# Mutating a minibinder against a Streptomyces transposase

The target is a transposase from Streptomyces.

Target sequence: MSTDDRPFFDDPDAALRAIAQNPAAYAHYLADFHRVVLDMAAKLEVLQRETRVHCRGTRVEGDRMGQAFLRSFPVEKSLNDVLKHLRGVTSGLEKSAHKRHAHDEKVKEVQKQRMEKVQLKERRNSPQIQAAPENLEQRGAPSPDMGYGGPTSIYNLDRRESA

Starting minibinder: SRLLELFEDFLEFFGRRFEDFADFLEDFRRNNDDDDDDDDLRDIRNDFRRAYKALKSVFDDFRKLDRRSS

Modelled complex:
């Protein structure tokens, strides 16, 4: 490395910031970290097996039946707890990536709706709104002629004798 | 012993990955100050921290057991 400068990362905080602000980069970072955690869990499973073999095979003079197991069980249980927490990490990463994707899609939809609202506002401020065809249905049913007339009886009479 | 060396190597590896993730979360919080959606990421960090602490505790217990057998 150089003698005057310490070339670690060119700006690791800026790189992480760019990842957090970019949805595709964010998803890639979480996926890469998810893969690393899965690899850690696989290695820990190997370590758990090796630890079990070692601890259960450690004899102490005067041991009664099962004493080696009783000494090793808390260690084995604690390693299971570590694996449990790592699976919590992988599950949480999957959920976080899904939630970030859903958030980003919602932001796009809101932006789209606001652009459409602006366009509709521009259209209303133009003269062609006055050219909109009239709504005959607003003739307003003043007396929805059919609504009051008892639908069943009128149906039968009208169809047969509309004379 | 070989097993103790594997434990130390894994604990160091785990610790670096935890610090990398914790740095990411802190930088993310600084650049997105209005985002409370970080609760899930904070939960992930806490699970990771608990896993690291549990692993460190296992290493300490295993080192004690290994010393007594030698």
């Amino acid at each position: 490395m150089s003698t005057d400068d310490r070339p670690f990362f060119d700006d690791p905080d800026a790189a992480l910031r760019a990842i957090a602000q970019n949805p595709a980069a964010y998803a890639h970072y979480l996926a890469d970290f998810h893969r690393v955690v899965l690899d850690m869990a696989a290695k820990l499973e190997v370590l758990q097996r090796e630890t079990r073999v070692h601890c259960r095979g450690t004899r102490v003079e005067g041991d009664r039946m099962g004493q080696a197991f009783l000494r090793s069980f808390p260690v084995e249980k604690s390693l299971n707890d570590v694996l449990k927490h790592l699976r919590g990490v992988t599950s949480g990463l999957e959920k976080s990536a899904h939630k970030r994707h859903a958030h980003d899609e919602k932001v796009k939809e809101v932006q789209k709706q606001r652009m459409e609202k602006v366009q509709l506002k521009e259209r209303r401020n133009s003269p062609q709104i006055q050219a909109a065809p009239e709504n005959l249905e607003q003739r307003g049913a003043p007396s929805p002629d059919m609504g009051y007339g008892g639908p069943t009886s009128i149906y039968n009479l009208d169809r047969r004798e509309s004379a | 012993s070989r097993l103790l060396e594997l434990f130390e190597d894994f604990l160091e590896f785990f610790g670096r990955r935890f610090e990398d993730f914790a740095d990411f979360l802190e930088d993310f919080r600084r650049n997105n100050d209005d985002d409370d959606d970080d609760d899930d990421l904070r939960d992930i960090r806490n699970d990771f921290r608990r896993a690291y602490k549990a692993l460190k505790s296992v290493f300490d217990d295993f080192r004690k057991l290994d010393r007594r057998s030698s």

Every structure and binding outcome here is a computational prediction, and none comes from an assay.

## L3I and F21M

Mutating the binder with L3I and F21M gives a poorer predicted binder than the template, the best design so far. In the template's first helix, L3 rests against target E50 and H54, and F21 against target F33. The mutant has no reliable pose, so its contacts cannot tell us which mutation is responsible. The starting design remains the template.

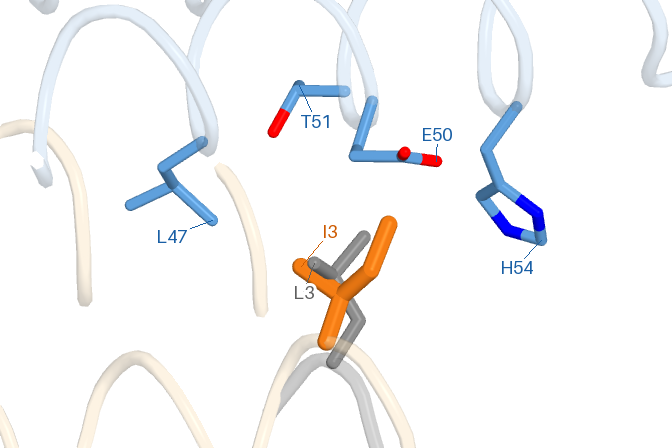
L3I near target L47, E50, T51 and H54, with the old side chain in gray, the new one in orange and target residues in blue. Only one of the repeated predictions is pictured each time, with dashes for its possible hydrogen bonds; the text goes by what most predictions agree on, which may be fewer bonds.

## F28L and R50N

With F28L and R50N, computed binding is essentially unchanged. Leucine takes over the phenylalanine's contacts with target A20 and Y26, while asparagine, in the second helix, lies against target H85 as arginine did. Binder R30 also gains a salt bridge to target D13. Smaller side chains seem adequate at both sites, but neither is adopted.

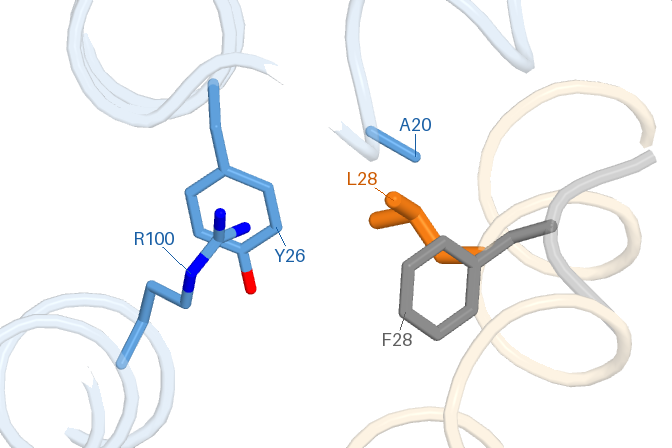
F28L with target A20, Y26 and R100.

## L3K and N32L

The pair L3K and N32L is predicted to be harmful. Lysine replaces the leucine lying against target E50 and H54, and leucine replaces a loop asparagine that only grazes target A20. A lysine might in principle pair with E50, but the mutant cannot be placed with confidence, so there is no evidence that it does. Both mutations are dropped.

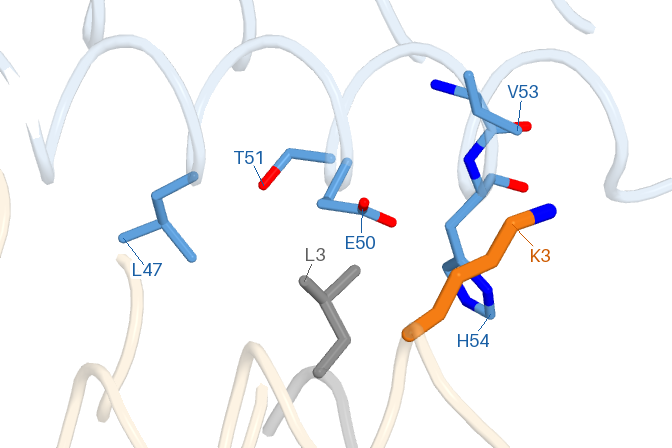
L3K overlaid on the template's pose, with target L47, E50, T51, V53 and H54.

## E26R

E26R increases predicted affinity. The glutamate, in the binder's first helix, has no lasting contact with the target, whereas the arginine forms a salt bridge with target D13. Swapping a negative charge for a long, positive side chain near an aspartate plausibly explains the gain. This mutant becomes the template.

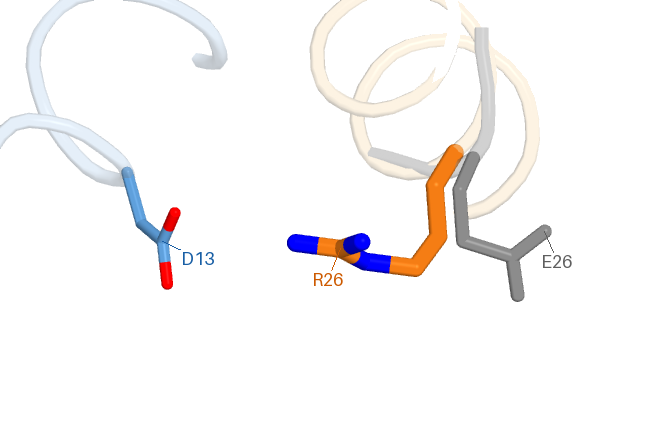
E26R and target D13.

## R26K and F48Y

The R26K and F48Y mutant is predicted to bind much more weakly. Lysine keeps the positive charge but loses the salt bridge to target D13. In the second helix, tyrosine keeps the phenylalanine's contacts with target F33 and V89 but loses M40, as does binder R17. A hydroxyl may be unwelcome among these nonpolar residues, though its effect cannot be separated from the lost bridge. The template stays.

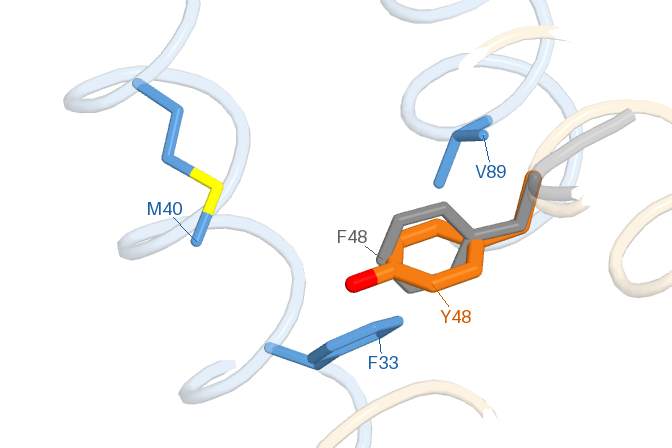
F48Y among target F33, M40 and V89.

## D27E, A51L, L55M and F62M

Computed binding goes down sharply with D27E, A51L, L55M and F62M. In the template, D27 touches target L16 and sits near the like charge of target D13, which glutamate would not relieve. Along the second helix, A51 meets target H85 and L86, L55 meets V82, and F62 meets H54 and C55. No dependable pose emerges to single out a cause, and all four mutations are discarded.

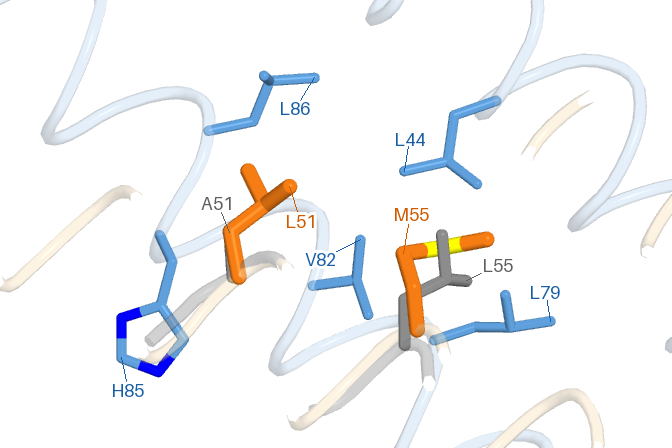
A51L and L55M with target L44, L79, V82, H85 and L86.

## A51F

A51F alone makes a far poorer predicted binder. The alanine fits against target H85 and L86, and with phenylalanine in its place the binder's position becomes uncertain. The likely reason is that the helices approach too closely here to admit a large ring. Alanine is retained.

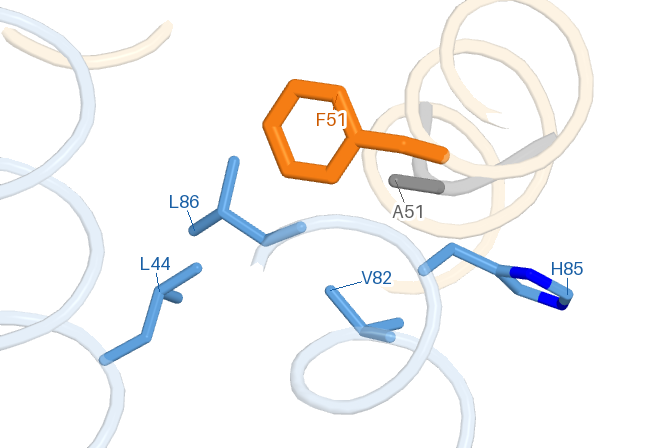
A51F beside target L44, V82, H85 and L86.

## F21L and N31Y

Predicted affinity decreases steeply with F21L and N31Y. Leucine still touches target F33, as the phenylalanine did. Tyrosine gives up the asparagine's contact and hydrogen bond with target Q21, and instead hydrogen bonds to target R17, which both side chains touch. These modest changes do not readily explain so large a loss. The template is unchanged.

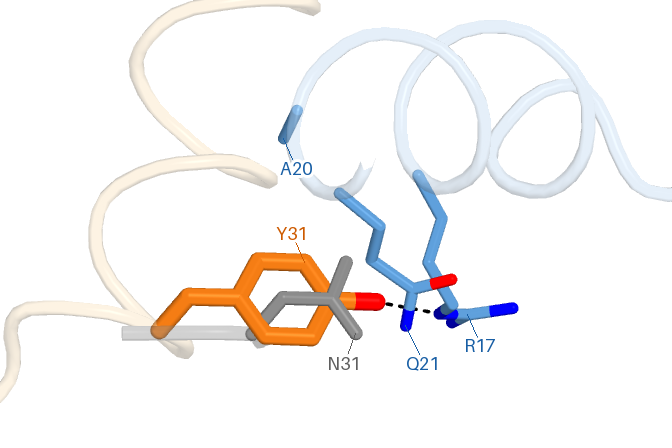
N31Y with target R17, A20 and Q21, the template overlaid on the mutant's pose.

## L3H and F14Y

Together, L3H and F14Y are predicted to be very harmful. The template's L3 lies against target E50, T51 and H54, and its F14 against the nonpolar M40 and L86. Both mutations bring polar groups into sites held by hydrophobic side chains, which could be costly, but there is no trustworthy pose to check. Neither is kept.

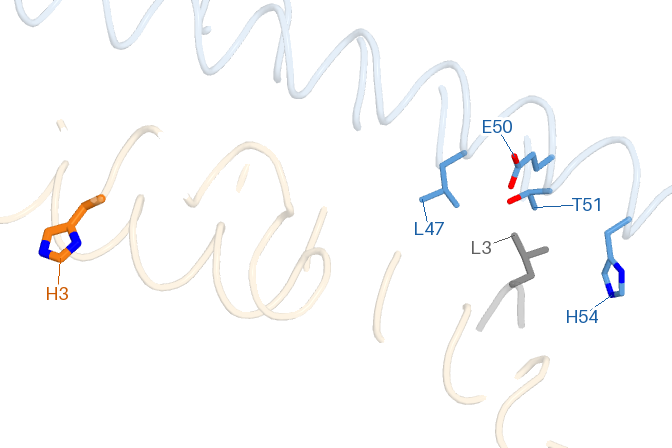
L3H overlaid on the template's pose, with target L47, E50, T51 and H54.

## K53Q

K53Q is predicted to be harmless. Neither lysine nor glutamine at this second-helix position makes a consistent contact with the target, which probably explains why the charge matters little. Binder D47 loses its contact with target G88 at no evident cost. The template keeps its lysine.

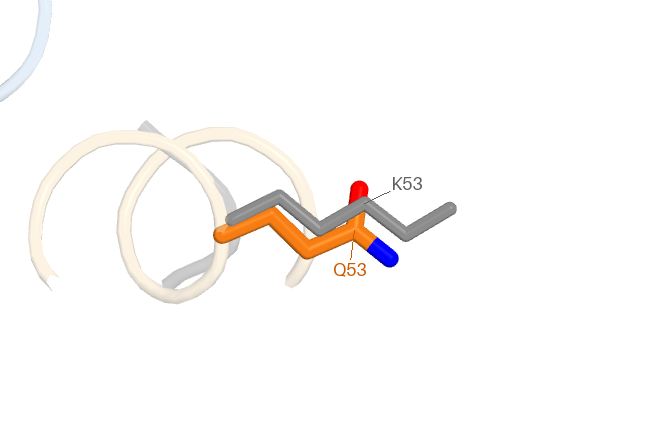
K53Q, with no target residue close enough to be drawn.

## I44K and L65Y

The mutant carrying I44K and L65Y is predicted to bind far more weakly. In the template, I44 nestles against target G92 and L93, while L65 has no regular partner. The new complex is too uncertain to read. Putting a charge against a nonpolar patch is the more obvious suspect, though L65Y may contribute. Both are set aside.

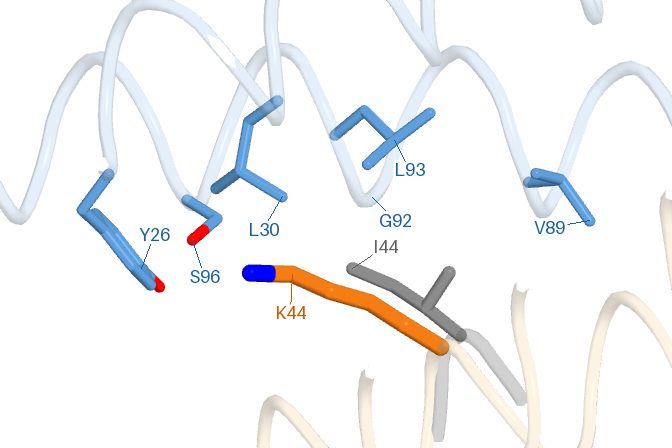
I44K overlaid on the template's pose, with target Y26, L30, V89, G92, L93 and S96.

## L41F and F48I

L41F with F48I sends computed binding down a long way. Phenylalanine at 41 rests on target Y26, which leucine only brushed. Isoleucine at 48 holds target F33 and V89 but loses M40, as tyrosine did.

The first helix changes partners too: binder F21 and F24 gain target Y29 and I19, respectively, while binder F10 loses L47 and binder R17 loses M40. Weaker packing around M40 may outweigh the additions. The template stays.

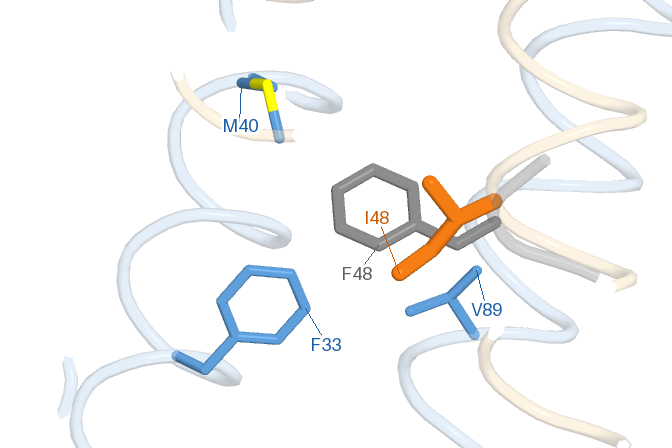
F48I among target F33, M40 and V89.

## A54Y

On this template, A54Y is predicted to be very harmful. The alanine, in the second helix, makes only glancing contact with target V82, and the tyrosine mutant has no convincing pose. The ring may be hard to accommodate with the surrounding side chains as they are, but no contacts confirm this. The mutant is not adopted.

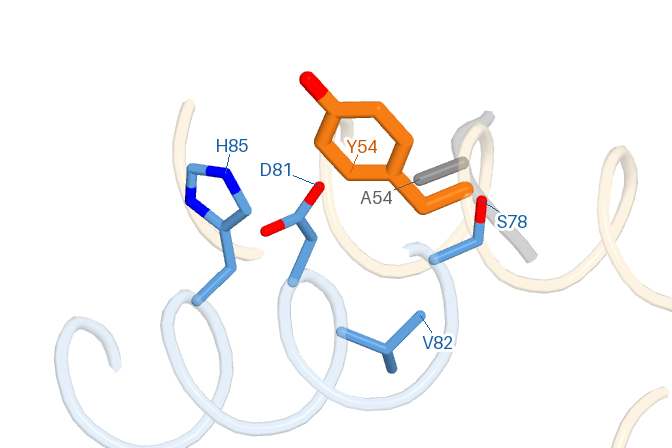
A54Y near target S78, D81, V82 and H85.

## F10M, R17H, A54Y and S57D

Combining F10M, R17H, A54Y and S57D gives a better predicted binder. Methionine keeps the phenylalanine's contacts with target K43, L44 and L47 but releases M40. Histidine covers target V36 and M40 as arginine did, and position 57 stays clear of the target.

Y54 now lies against target H85, which loses binder A51 and gains a hydrogen bond from binder D47. Binder F14 and F24 pick up target V82 and L30, respectively, and binder D27 no longer sits close to target D13.

Since A54Y fares badly alone, its effect evidently depends on the other mutations, perhaps through a small shift in how the helices sit. No single one can take the credit, and all four enter the template.

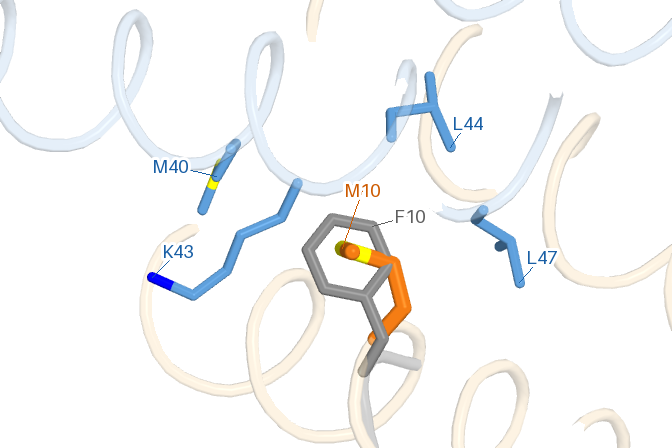
F10M with target M40, K43, L44 and L47.

## F28Y and F62L

With F28Y and F62L, the binder is predicted to bind much more tightly. Tyrosine stays on target Y26 but leaves A20. Near the end of the second helix, leucine meets target T51, whereas phenylalanine met H54 and C55.

Binder F13, F14 and A51 gain target V36, L44 and V82, respectively, while binder M10 loses L47. The smaller residue at 62 may let the helices settle more snugly. This mutant is the new template.

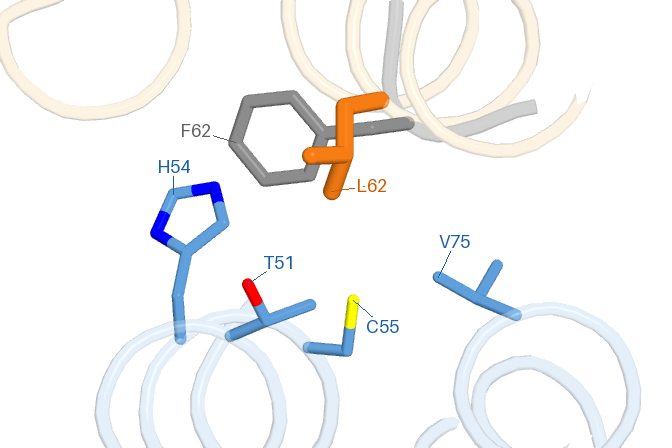
F62L with target T51, H54, C55 and V75, the previous template overlaid on the mutant's pose.

## Y28F

Reverting with Y28F leaves predicted affinity about where it was. Either ring sits against target Y26. Binder L41 gains a contact with that same residue, and binder D40 loses its salt bridge to target K95. The hydroxyl appears dispensable, which points to F62L as the main source of the preceding gain. The template retains Y28.

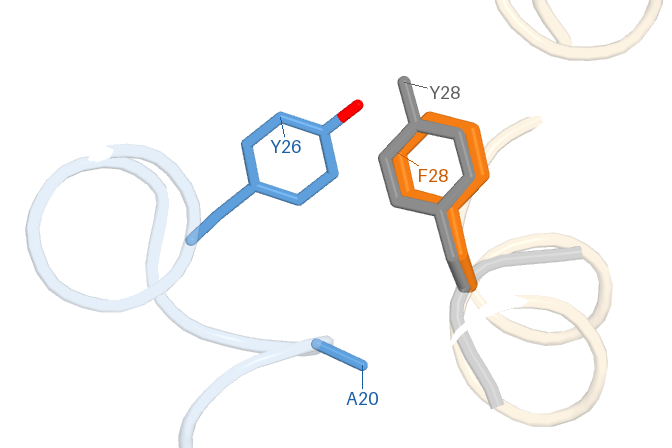
Y28F with target A20 and Y26.

## D27V

D27V makes no clear difference to computed binding. The aspartate only skims target L16 and A20, while valine makes contact with target D13, L16 and R17. Binder F24 trades target L30 for L16 and A20, and binder R26 regains its salt bridge to D13, which had lapsed in the template. Extra contacts at this edge evidently need not improve the prediction. The aspartate stays.

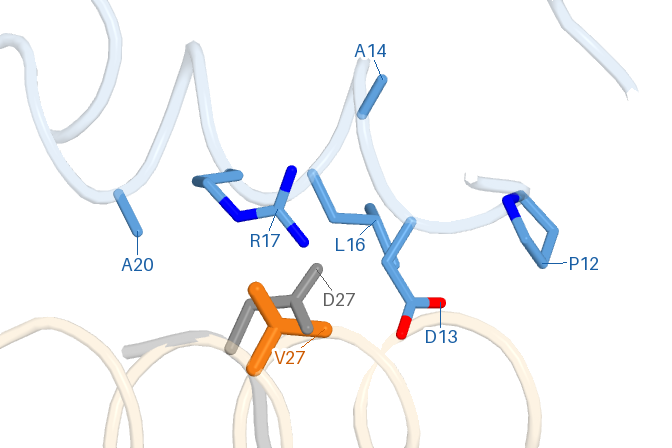
D27V with target P12, D13, A14, L16, R17 and A20.

## F7M, N31S, A51L and F59Y

Predicted affinity decreases with F7M, N31S, A51L and F59Y. Methionine at 7 holds target L47 but loses L79. Position 31 remains marginal, and 59 has no stable contact before or after. Leucine at 51 adds target H85 to the alanine's V82 and L86.

Meanwhile, binder F14, L41 and F48 lose target V82, L30 and M40, respectively. Extra bulk at 51 may prop the helices apart, consistent with the earlier leucine and phenylalanine mutants, though the other mutations could share the blame. None is carried forward.

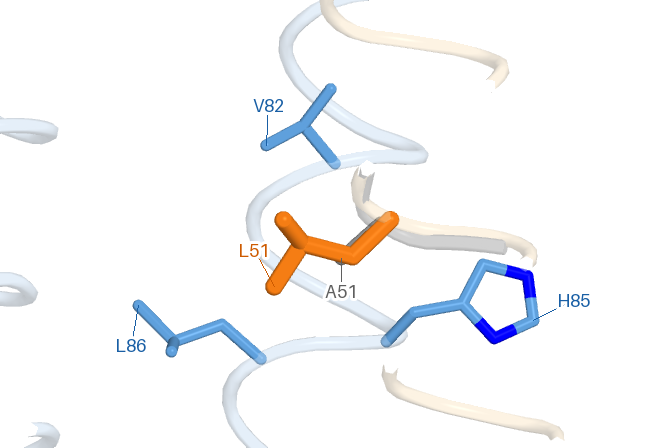
A51L against target V82, H85 and L86.

## L6K and Y28F

The combination of L6K and Y28F is predicted to be harmless. Lysine keeps the leucine's contact with target L47, presumably through its carbon chain, and adds a salt bridge to target E50. Phenylalanine again sits on target Y26, and binder L62 gains target V75. The new bridge brings no clear benefit, perhaps because it is exposed to water, and the template stands.

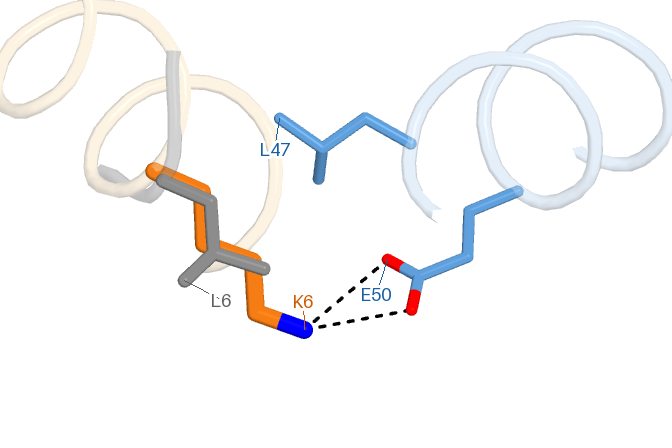
L6K with target L47 and E50.

## What this target wants from a binder

The best design is the template formed with F28Y and F62L, which also carries F10M, R17H, E26R, A54Y and S57D. It has a confidently modelled interface and is predicted to bind much more tightly than the starting design.

Final sequence: SRLLELFEDMLEFFGRHFEDFADFLRDYRRNNDDDDDDDDLRDIRNDFRRAYKYLKDVFDDLRKLDRRSS

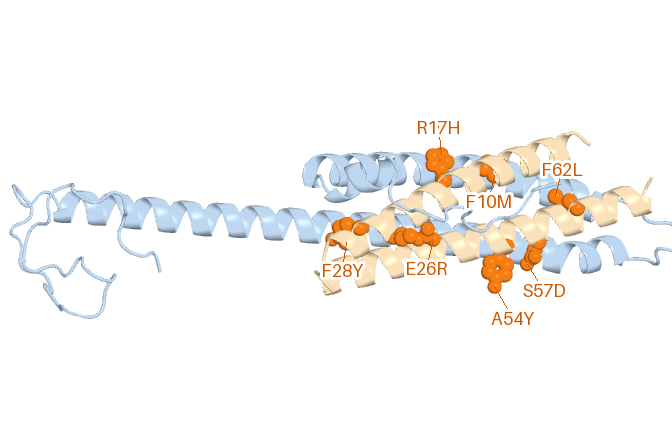
The whole final complex, with the target in pale blue, the binder in pale orange and side chains that differ from the start as orange spheres.

The predictions favor a long, mostly hydrophobic face spread over both binder helices. At its center, binder F14 and F48 share target M40 and L86, with M10, F13 and H17 packing nearby. Binder F7 spans target L47 and L79, F21 and F24 cover the region around target Y29, and I44 meets target V89, G92 and L93. Mutants that replace L3, F7, F14, F21, I44 or F48 all fare worse, although each carries other changes too.

Along the second helix, size seems to matter. The predictions favor a small alanine at 51, against target V82 and L86, and leucine over phenylalanine at 62, against target T51. Tyrosine at 54, beside target D81 and H85, is favored only in company with other mutations.

Polar side chains suit the margins, where binder D40 pairs with target K95 and K99, and binder D47 and D66 hydrogen bond to target H85 and H54. Arginine is favored over glutamate at 26, although its bridge to target D13 does not persist in the final model. Binder positions 6, 27, 28, 50 and 53 tolerate some variation.

The predictions argue against bulk at 51, against polar or charged groups in the hydrophobic center, and against trading packing around target M40 for extra contacts at the edges.